Biochemist: The target is a PNT domain-containing protein from the nematode Panagrolaimus, or possibly one domain of it. Our binder is a nanobody, numbered sequentially along its chain rather than by an antibody scheme.

Target: MNSTQLKPIPNNEKVDLARFRVKEPQEWVMDDVLAWMLDVARRNQVPVENINMHKFATCNGPRLLLMNEQAFLERDPVYGTMLFTEFRKLVGGE

Starting nanobody: EVQLVESGGGVVQPGGSLRLSCVASRITLGNNFMAWYRQTPGNQRDWLATIFSASIIAYADSVKGRFTVSRDNAKNTVYLQMNSLRPEDTALYYCRDMHNDYWGQGTLVTVSS

Predicted starting complex, target first:
Amino acid sequence: MNSTQLKPIPNNEKVDLARFRVKEPQEWVMDDVLAWMLDVARRNQVPVENINMHKFATCNGPRLLLMNEQAFLERDPVYGTMLFTEFRKLVGGE
Amino acid sequence: EVQLVESGGGVVQPGGSLRLSCVASRITLGNNFMAWYRQTPGNQRDWLATIFSASIIAYADSVKGRFTVSRDNAKNTVYLQMNSLRPEDTALYYCRDMHNDYWGQGTLVTVSS
């Protein structure tokens, strides 16, 4: 039972709505960051309306790469650590 | 004063469709994240959908596939297209500007025979 979904993503979800997955984080524009945050929310069963996504609206990939955990927590005190941990896993697992 | 005004509510039979509009005045919505909520008597407001950009829209499971959000920045307006309406969709519908935390006063949708 999912509480939040992106627009329909086809079985080849690496296409339009999931383009961030085929891009390196340093190439991410703001829509890629937002799509990634929605994916993190879905995978962690977090209601998207509870994440302060608007506080990340000015962050692109290069900005996220420079941010430490405190910068994530300042934007979202409840989910900042989750978002940071997920981002660092993605970057570190390249 | 800044206002968000919803319209397009009304009475419709099950299976029908309605298109709600949310028009902003005295503020330019621009790329602000805009959301739709609904409320039934005695309950909290339920989140339905948020439009983050033209390409990035999130929906609650209860409405996915039936409701579609869009925006027209030239008209400073956000829309909620509601299809395949069911009696449980009967509610007061609100739009919200997530950046500024403005709410409209709501538009009533009644789905009944």

Where is the site?

Structural biologist: On a helical surface mixing hydrophobic and acidic residues. The nanobody reaches it with CDR1, CDR2 and framework W47, which lies against target V48 and E49. All structures and outcomes here are unverified model predictions, not measurements.

Biochemist: Each candidate builds on the best design so far, the template. Take F33I, in CDR1.

Structural biologist: F33 rests against target L34, M53, H54 and A57. The candidate ranks lower and has no reliable pose. Isoleucine probably cannot cover that patch as a flat ring does.

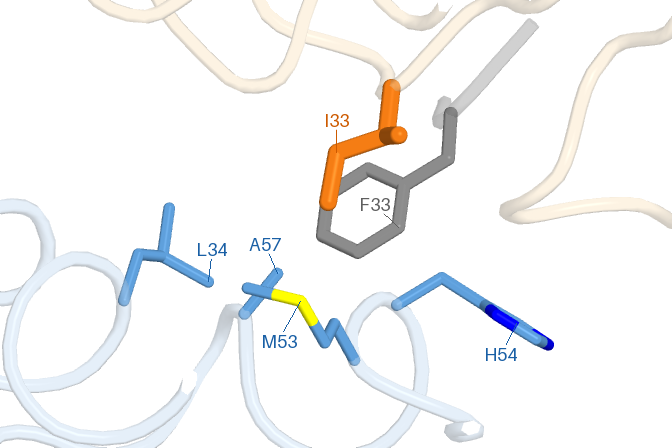
F33I near target L34, M53, H54 and A57, with the old side chain gray, the new one orange and target residues blue. Dashes in these pictures mark polar contacts in a single prediction; only those that persist from model to model count as bonds in the text.

Biochemist: What about F33Y+S55T+I56Y+I57W?

Structural biologist: Besides F33, this alters CDR2, where S55 grazes target L17 and D31, I56 packs against D31, L34, A35 and L38, and I57 has no steady partner. It is predicted to impair binding, and placement becomes uncertain. Added bulk may crowd the interface, but no single swap can be blamed.

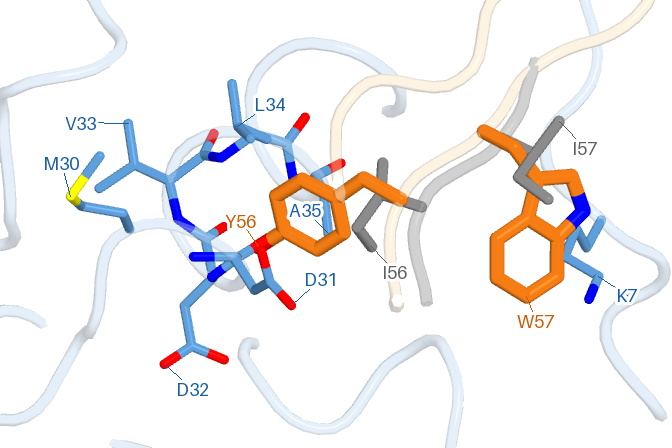
I56Y and I57W, overlaid on the earlier pose, near target K7 and M30 through A35.

Biochemist: And A58P, in CDR2?

Structural biologist: A58 only brushes target L38 and V48. The candidate scores about level with the template, which stays. Proline keeps those light contacts, and a shifted pose brings binder F52 against target V48, without evident benefit.

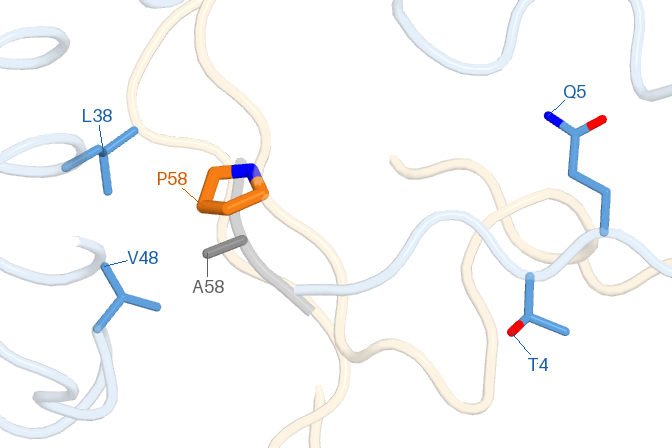
A58P with target T4, Q5, L38 and V48.

Biochemist: What does I57L do?

Structural biologist: I57 has no lasting contact with the target. The candidate scores below the template and cannot be placed confidently. The contacts don't explain why.

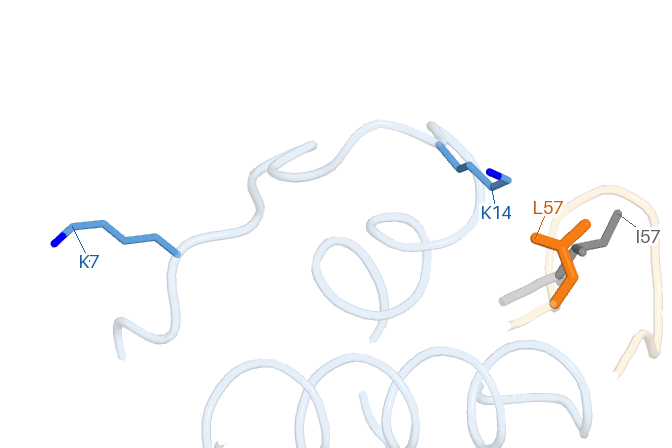
I57L with target K7 and K14.

Biochemist: How about F52L, also in CDR2?

Structural biologist: F52 lies against target L38 and M53. This is expected to be a weaker binder, with no dependable pose. Leucine is still hydrophobic, but may offer those side chains too little surface.

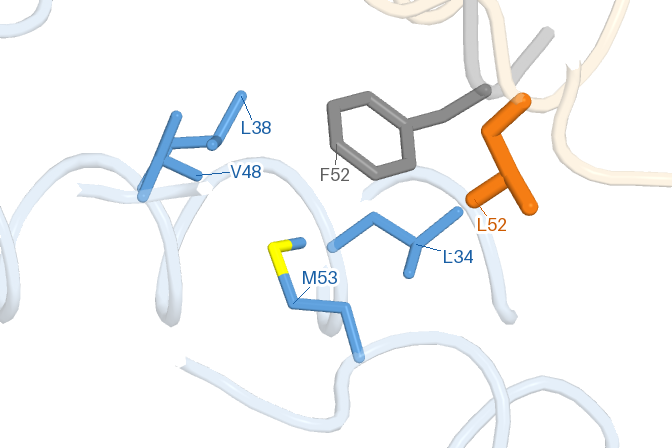
F52L, overlaid on the earlier pose, near target L34, L38, V48 and M53.

Biochemist: And its neighbor, with S53T?

Structural biologist: S53 hydrogen-bonds to target D31. The swap is predicted to improve binding and enters the template. The pose shifts, and threonine keeps the bond while also packing against D31, probably thanks to its extra methyl group.

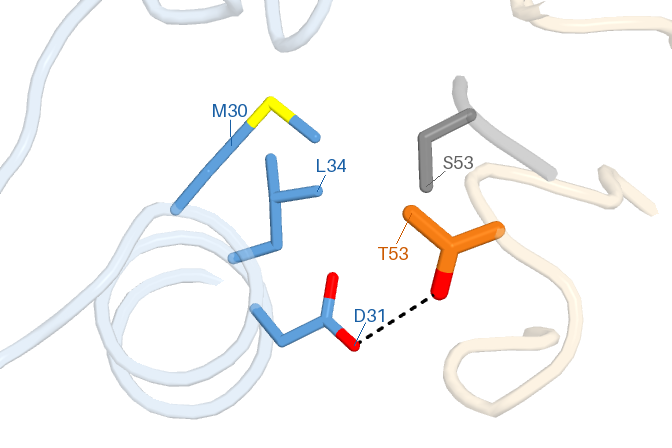
S53T with target M30, D31 and L34.

Biochemist: What happens with F52Y?

Structural biologist: The phenylalanine still sits against target L38 and M53. Tyrosine ranks higher and is carried forward. Its ring keeps both partners. No new hydrogen bond appears, so the contacts leave the gain unexplained.

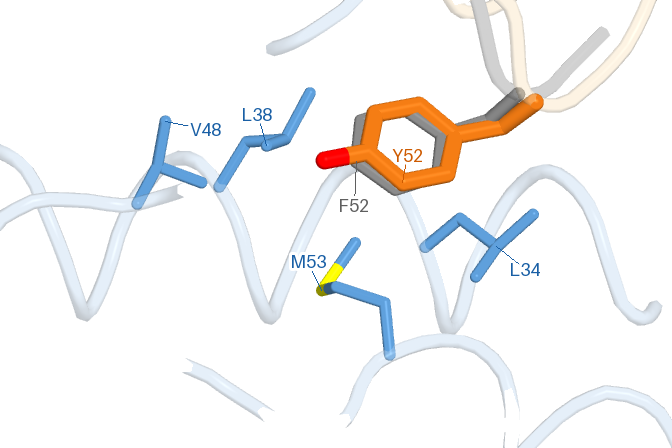
F52Y with target L34, L38, V48 and M53.

Biochemist: How does F33V fare?

Structural biologist: It replaces the ring spanning target L34, M53, H54 and A57, and is predicted to diminish binding. Valine reaches only H54. In the shifted pose, binder S55 hydrogen-bonds to target D31 and binder M98 meets H54, but binder Y52 and A58 lose target L38, and I56 loses D16. The ring likely helps seat the whole interface.

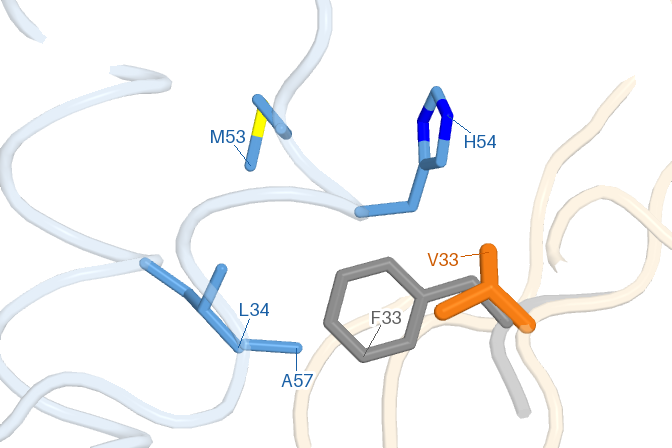
F33V with target L34, M53, H54 and A57.

Biochemist: And Y59Q, at the end of CDR2?

Structural biologist: Y59 just skims target E13. The candidate ranks lower. Glutamine finds no steady partner, the pose moves, and binder I56 leaves target D16. The tyrosine may help position the loop.

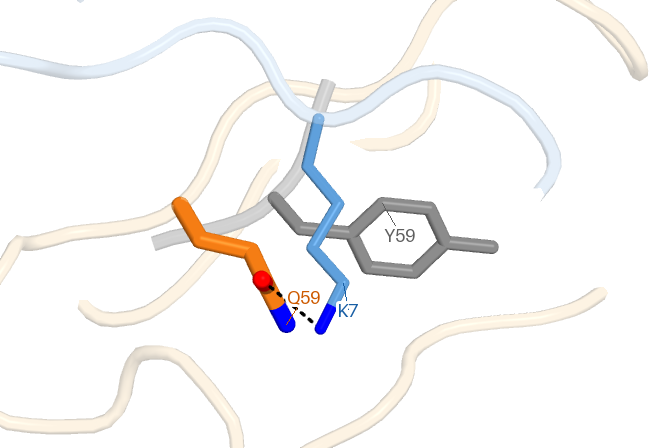
Y59Q with target K7.

Biochemist: What about Y52L?

Structural biologist: Y52 packs against target L38 and M53. Leucine scores far below the template, with no trustworthy pose. Together with F52L, that suggests this spot needs an aromatic ring.

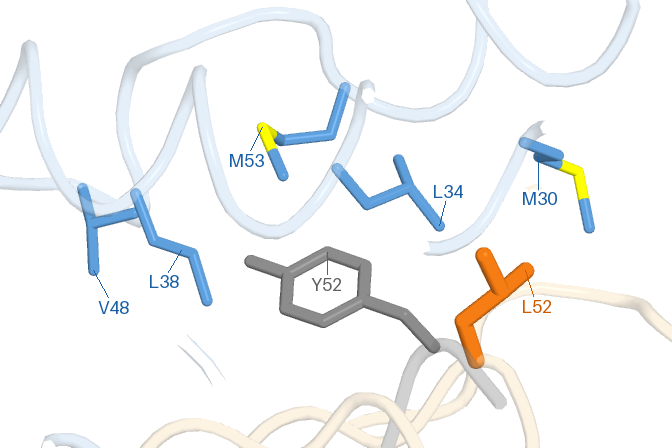
Y52L, overlaid on the earlier pose, near target M30, L34, L38, V48 and M53.

Biochemist: Consider T28D+L29I+Y52F+H99N.

Structural biologist: T28 and L29 in CDR1 have no steady partners, Y52 meets target L38 and M53, and H99 in CDR3 rests on target H54. The candidate is expected to be a much weaker binder. D28 and I29 stay unengaged, F52 trades target L38 for V48, and N99 only grazes H54. As the pose shifts, binder I56 exchanges target D16 for L17, and binder A58 loses L38. Reversing the favorable F52Y may contribute, but the effects are entangled.

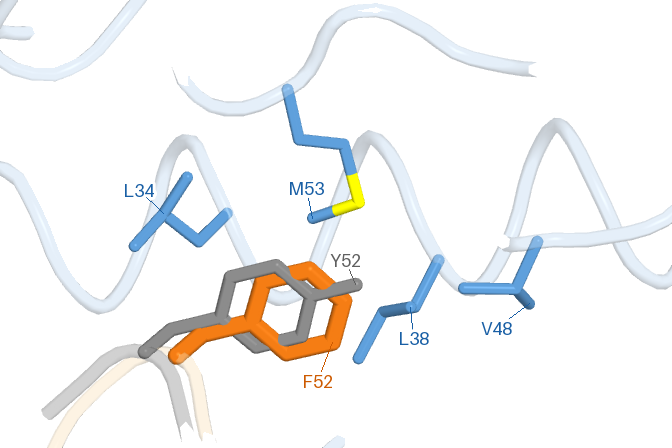
Y52F with target L34, L38, V48 and M53.

Biochemist: What does S55L do?

Structural biologist: S55 now lightly touches target D16, R19 and D31. The swap is predicted to boost binding and joins the template. Leucine packs against D31, so its longer side chain probably fills space that serine leaves open.

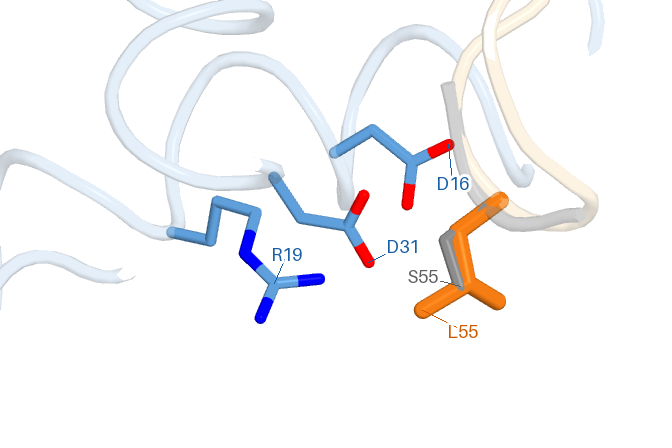
S55L with target D16, R19 and D31.

Biochemist: And H99Y?

Structural biologist: H99 leans on target H54. The candidate ranks far lower and has no convincing pose. Tyrosine may be too large for that spot.

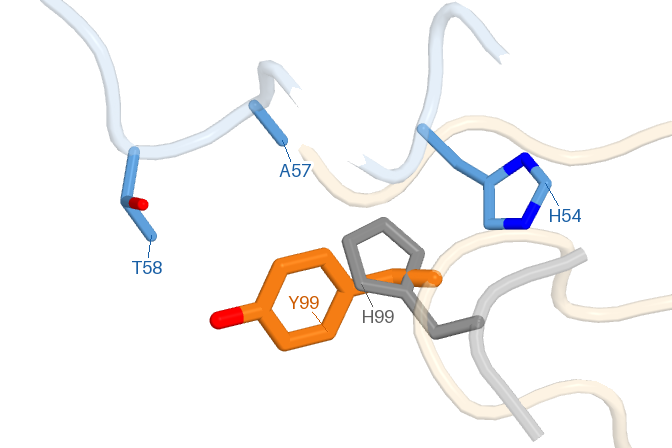
H99Y with target H54, A57 and T58.

Biochemist: How about Y52T+T53P+I56V+Y59L?

Structural biologist: Y52 contacts target L38 and M53, T53 bonds to D31, I56 packs against D31 and L34, and Y59 currently has no steady partner. The set is predicted to impair binding severely, and no reliable pose emerges. It removes rings, a hydrogen-bonding hydroxyl and some packing surface, any of which could matter.

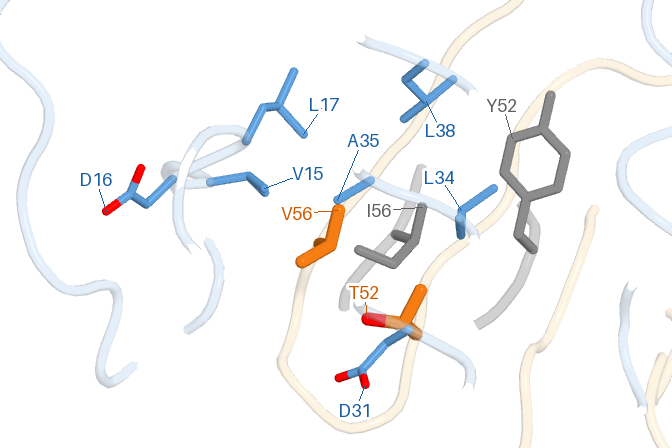
I56V and Y52T with target V15, D16, L17, D31, L34, A35 and L38.

Biochemist: What about T28D alone?

Structural biologist: T28 makes no steady target contact. The candidate scores below the template. Aspartate makes none either, so contacts offer no explanation, but this swap may have contributed to the earlier combined loss.

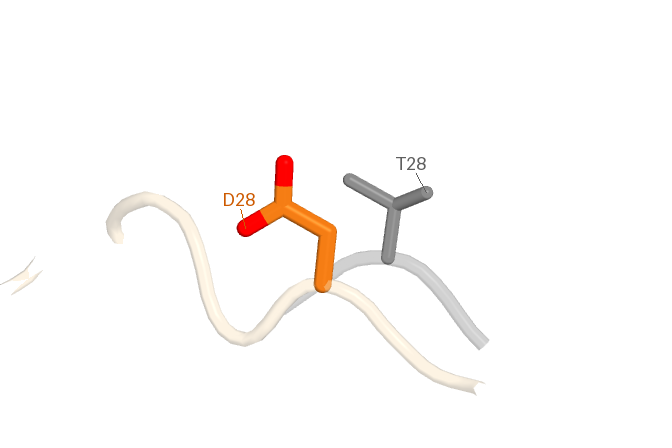
T28D, with no target residue close enough to draw.

Biochemist: And L29I+N32H+I57R+H99N?

Structural biologist: L29, N32 and I57 lack steady partners, while H99 sits against target H54. This is expected to be a stronger binder and becomes the template. I29 and H32 remain unengaged, R57 brushes target E13 and L38, and N99 keeps H54. The pose shifts, and binder F33 loses target A57. Arginine may suit the acidic E13, though no swap is isolated. L29I and H99N also appeared in a losing set, so context seems to matter.

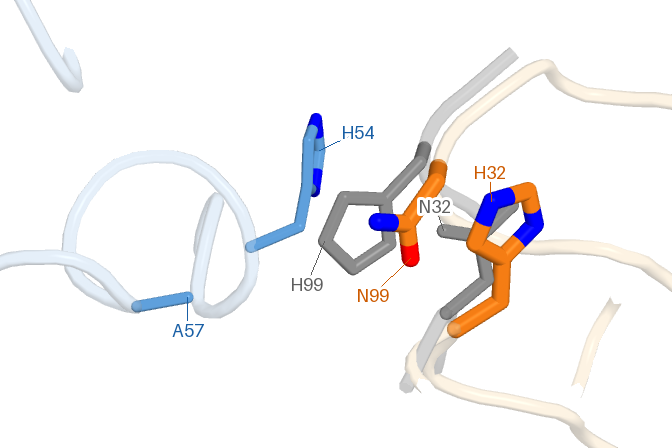
H99N and N32H with target H54 and A57.

Biochemist: What happens with F33L?

Structural biologist: F33 now covers target L34, M53 and H54. The candidate ranks far lower, without a credible pose. Like isoleucine and valine, leucine apparently cannot stand in for the ring.

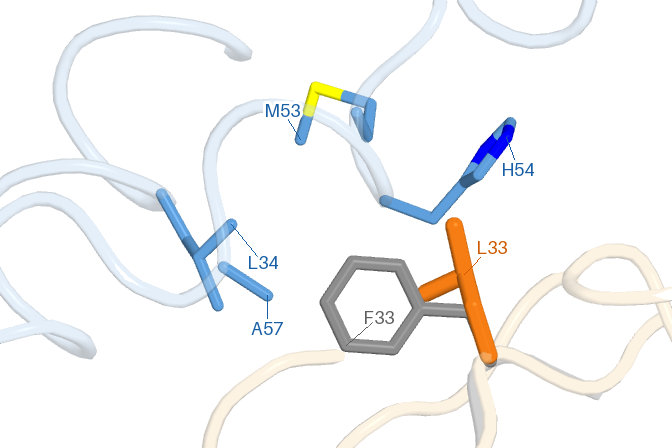
F33L, overlaid on the earlier pose, near target L34, M53, H54 and A57.

Biochemist: Which design comes out best?

Structural biologist: The one carrying L29I+N32H+F52Y+S53T+S55L+I57R+H99N. It ranks far above the start, and its interface is confidently predicted.

Final nanobody: EVQLVESGGGVVQPGGSLRLSCVASRITIGNHFMAWYRQTPGNQRDWLATIYTALIRAYADSVKGRFTVSRDNAKNTVYLQMNSLRPEDTALYYCRDMNNDYWGQGTLVTVSS

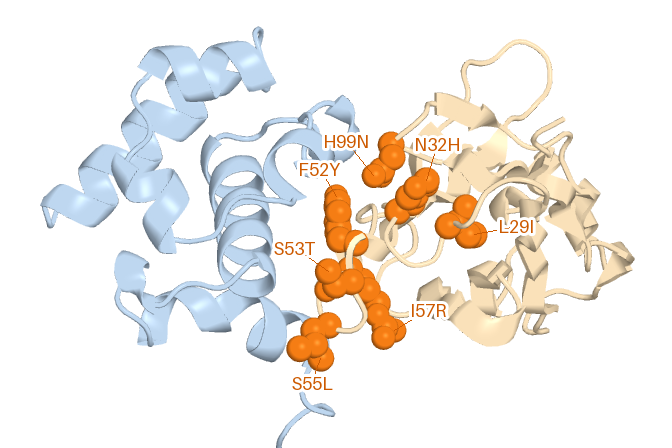
The final complex, with the target pale blue, the binder pale orange and side chains that differ from the start as orange spheres.

Biochemist: So what does this target want from a binder?

Structural biologist: The predictions favor two aromatic anchors: phenylalanine at binder position 33, against target L34, M53 and H54, and tyrosine at 52, against L38 and M53. Near target D31, they favor threonine at 53, which both bonds and packs, and leucine at 55, although its contact is not a steady one in the final model.

Binder W47 against target V48 and E49, I56 against D16, D31 and L34, A58 against L38, and N99 against H54 complete the interface. Of these, only 58 and 99 are varied singly: proline is neutral at 58, and tyrosine is strongly disfavored at 99.

Above all, the predictions argue against aliphatic replacements for either anchor. They also disfavor T28D, I57L and Y59Q, so a position with little target contact is not necessarily free to change.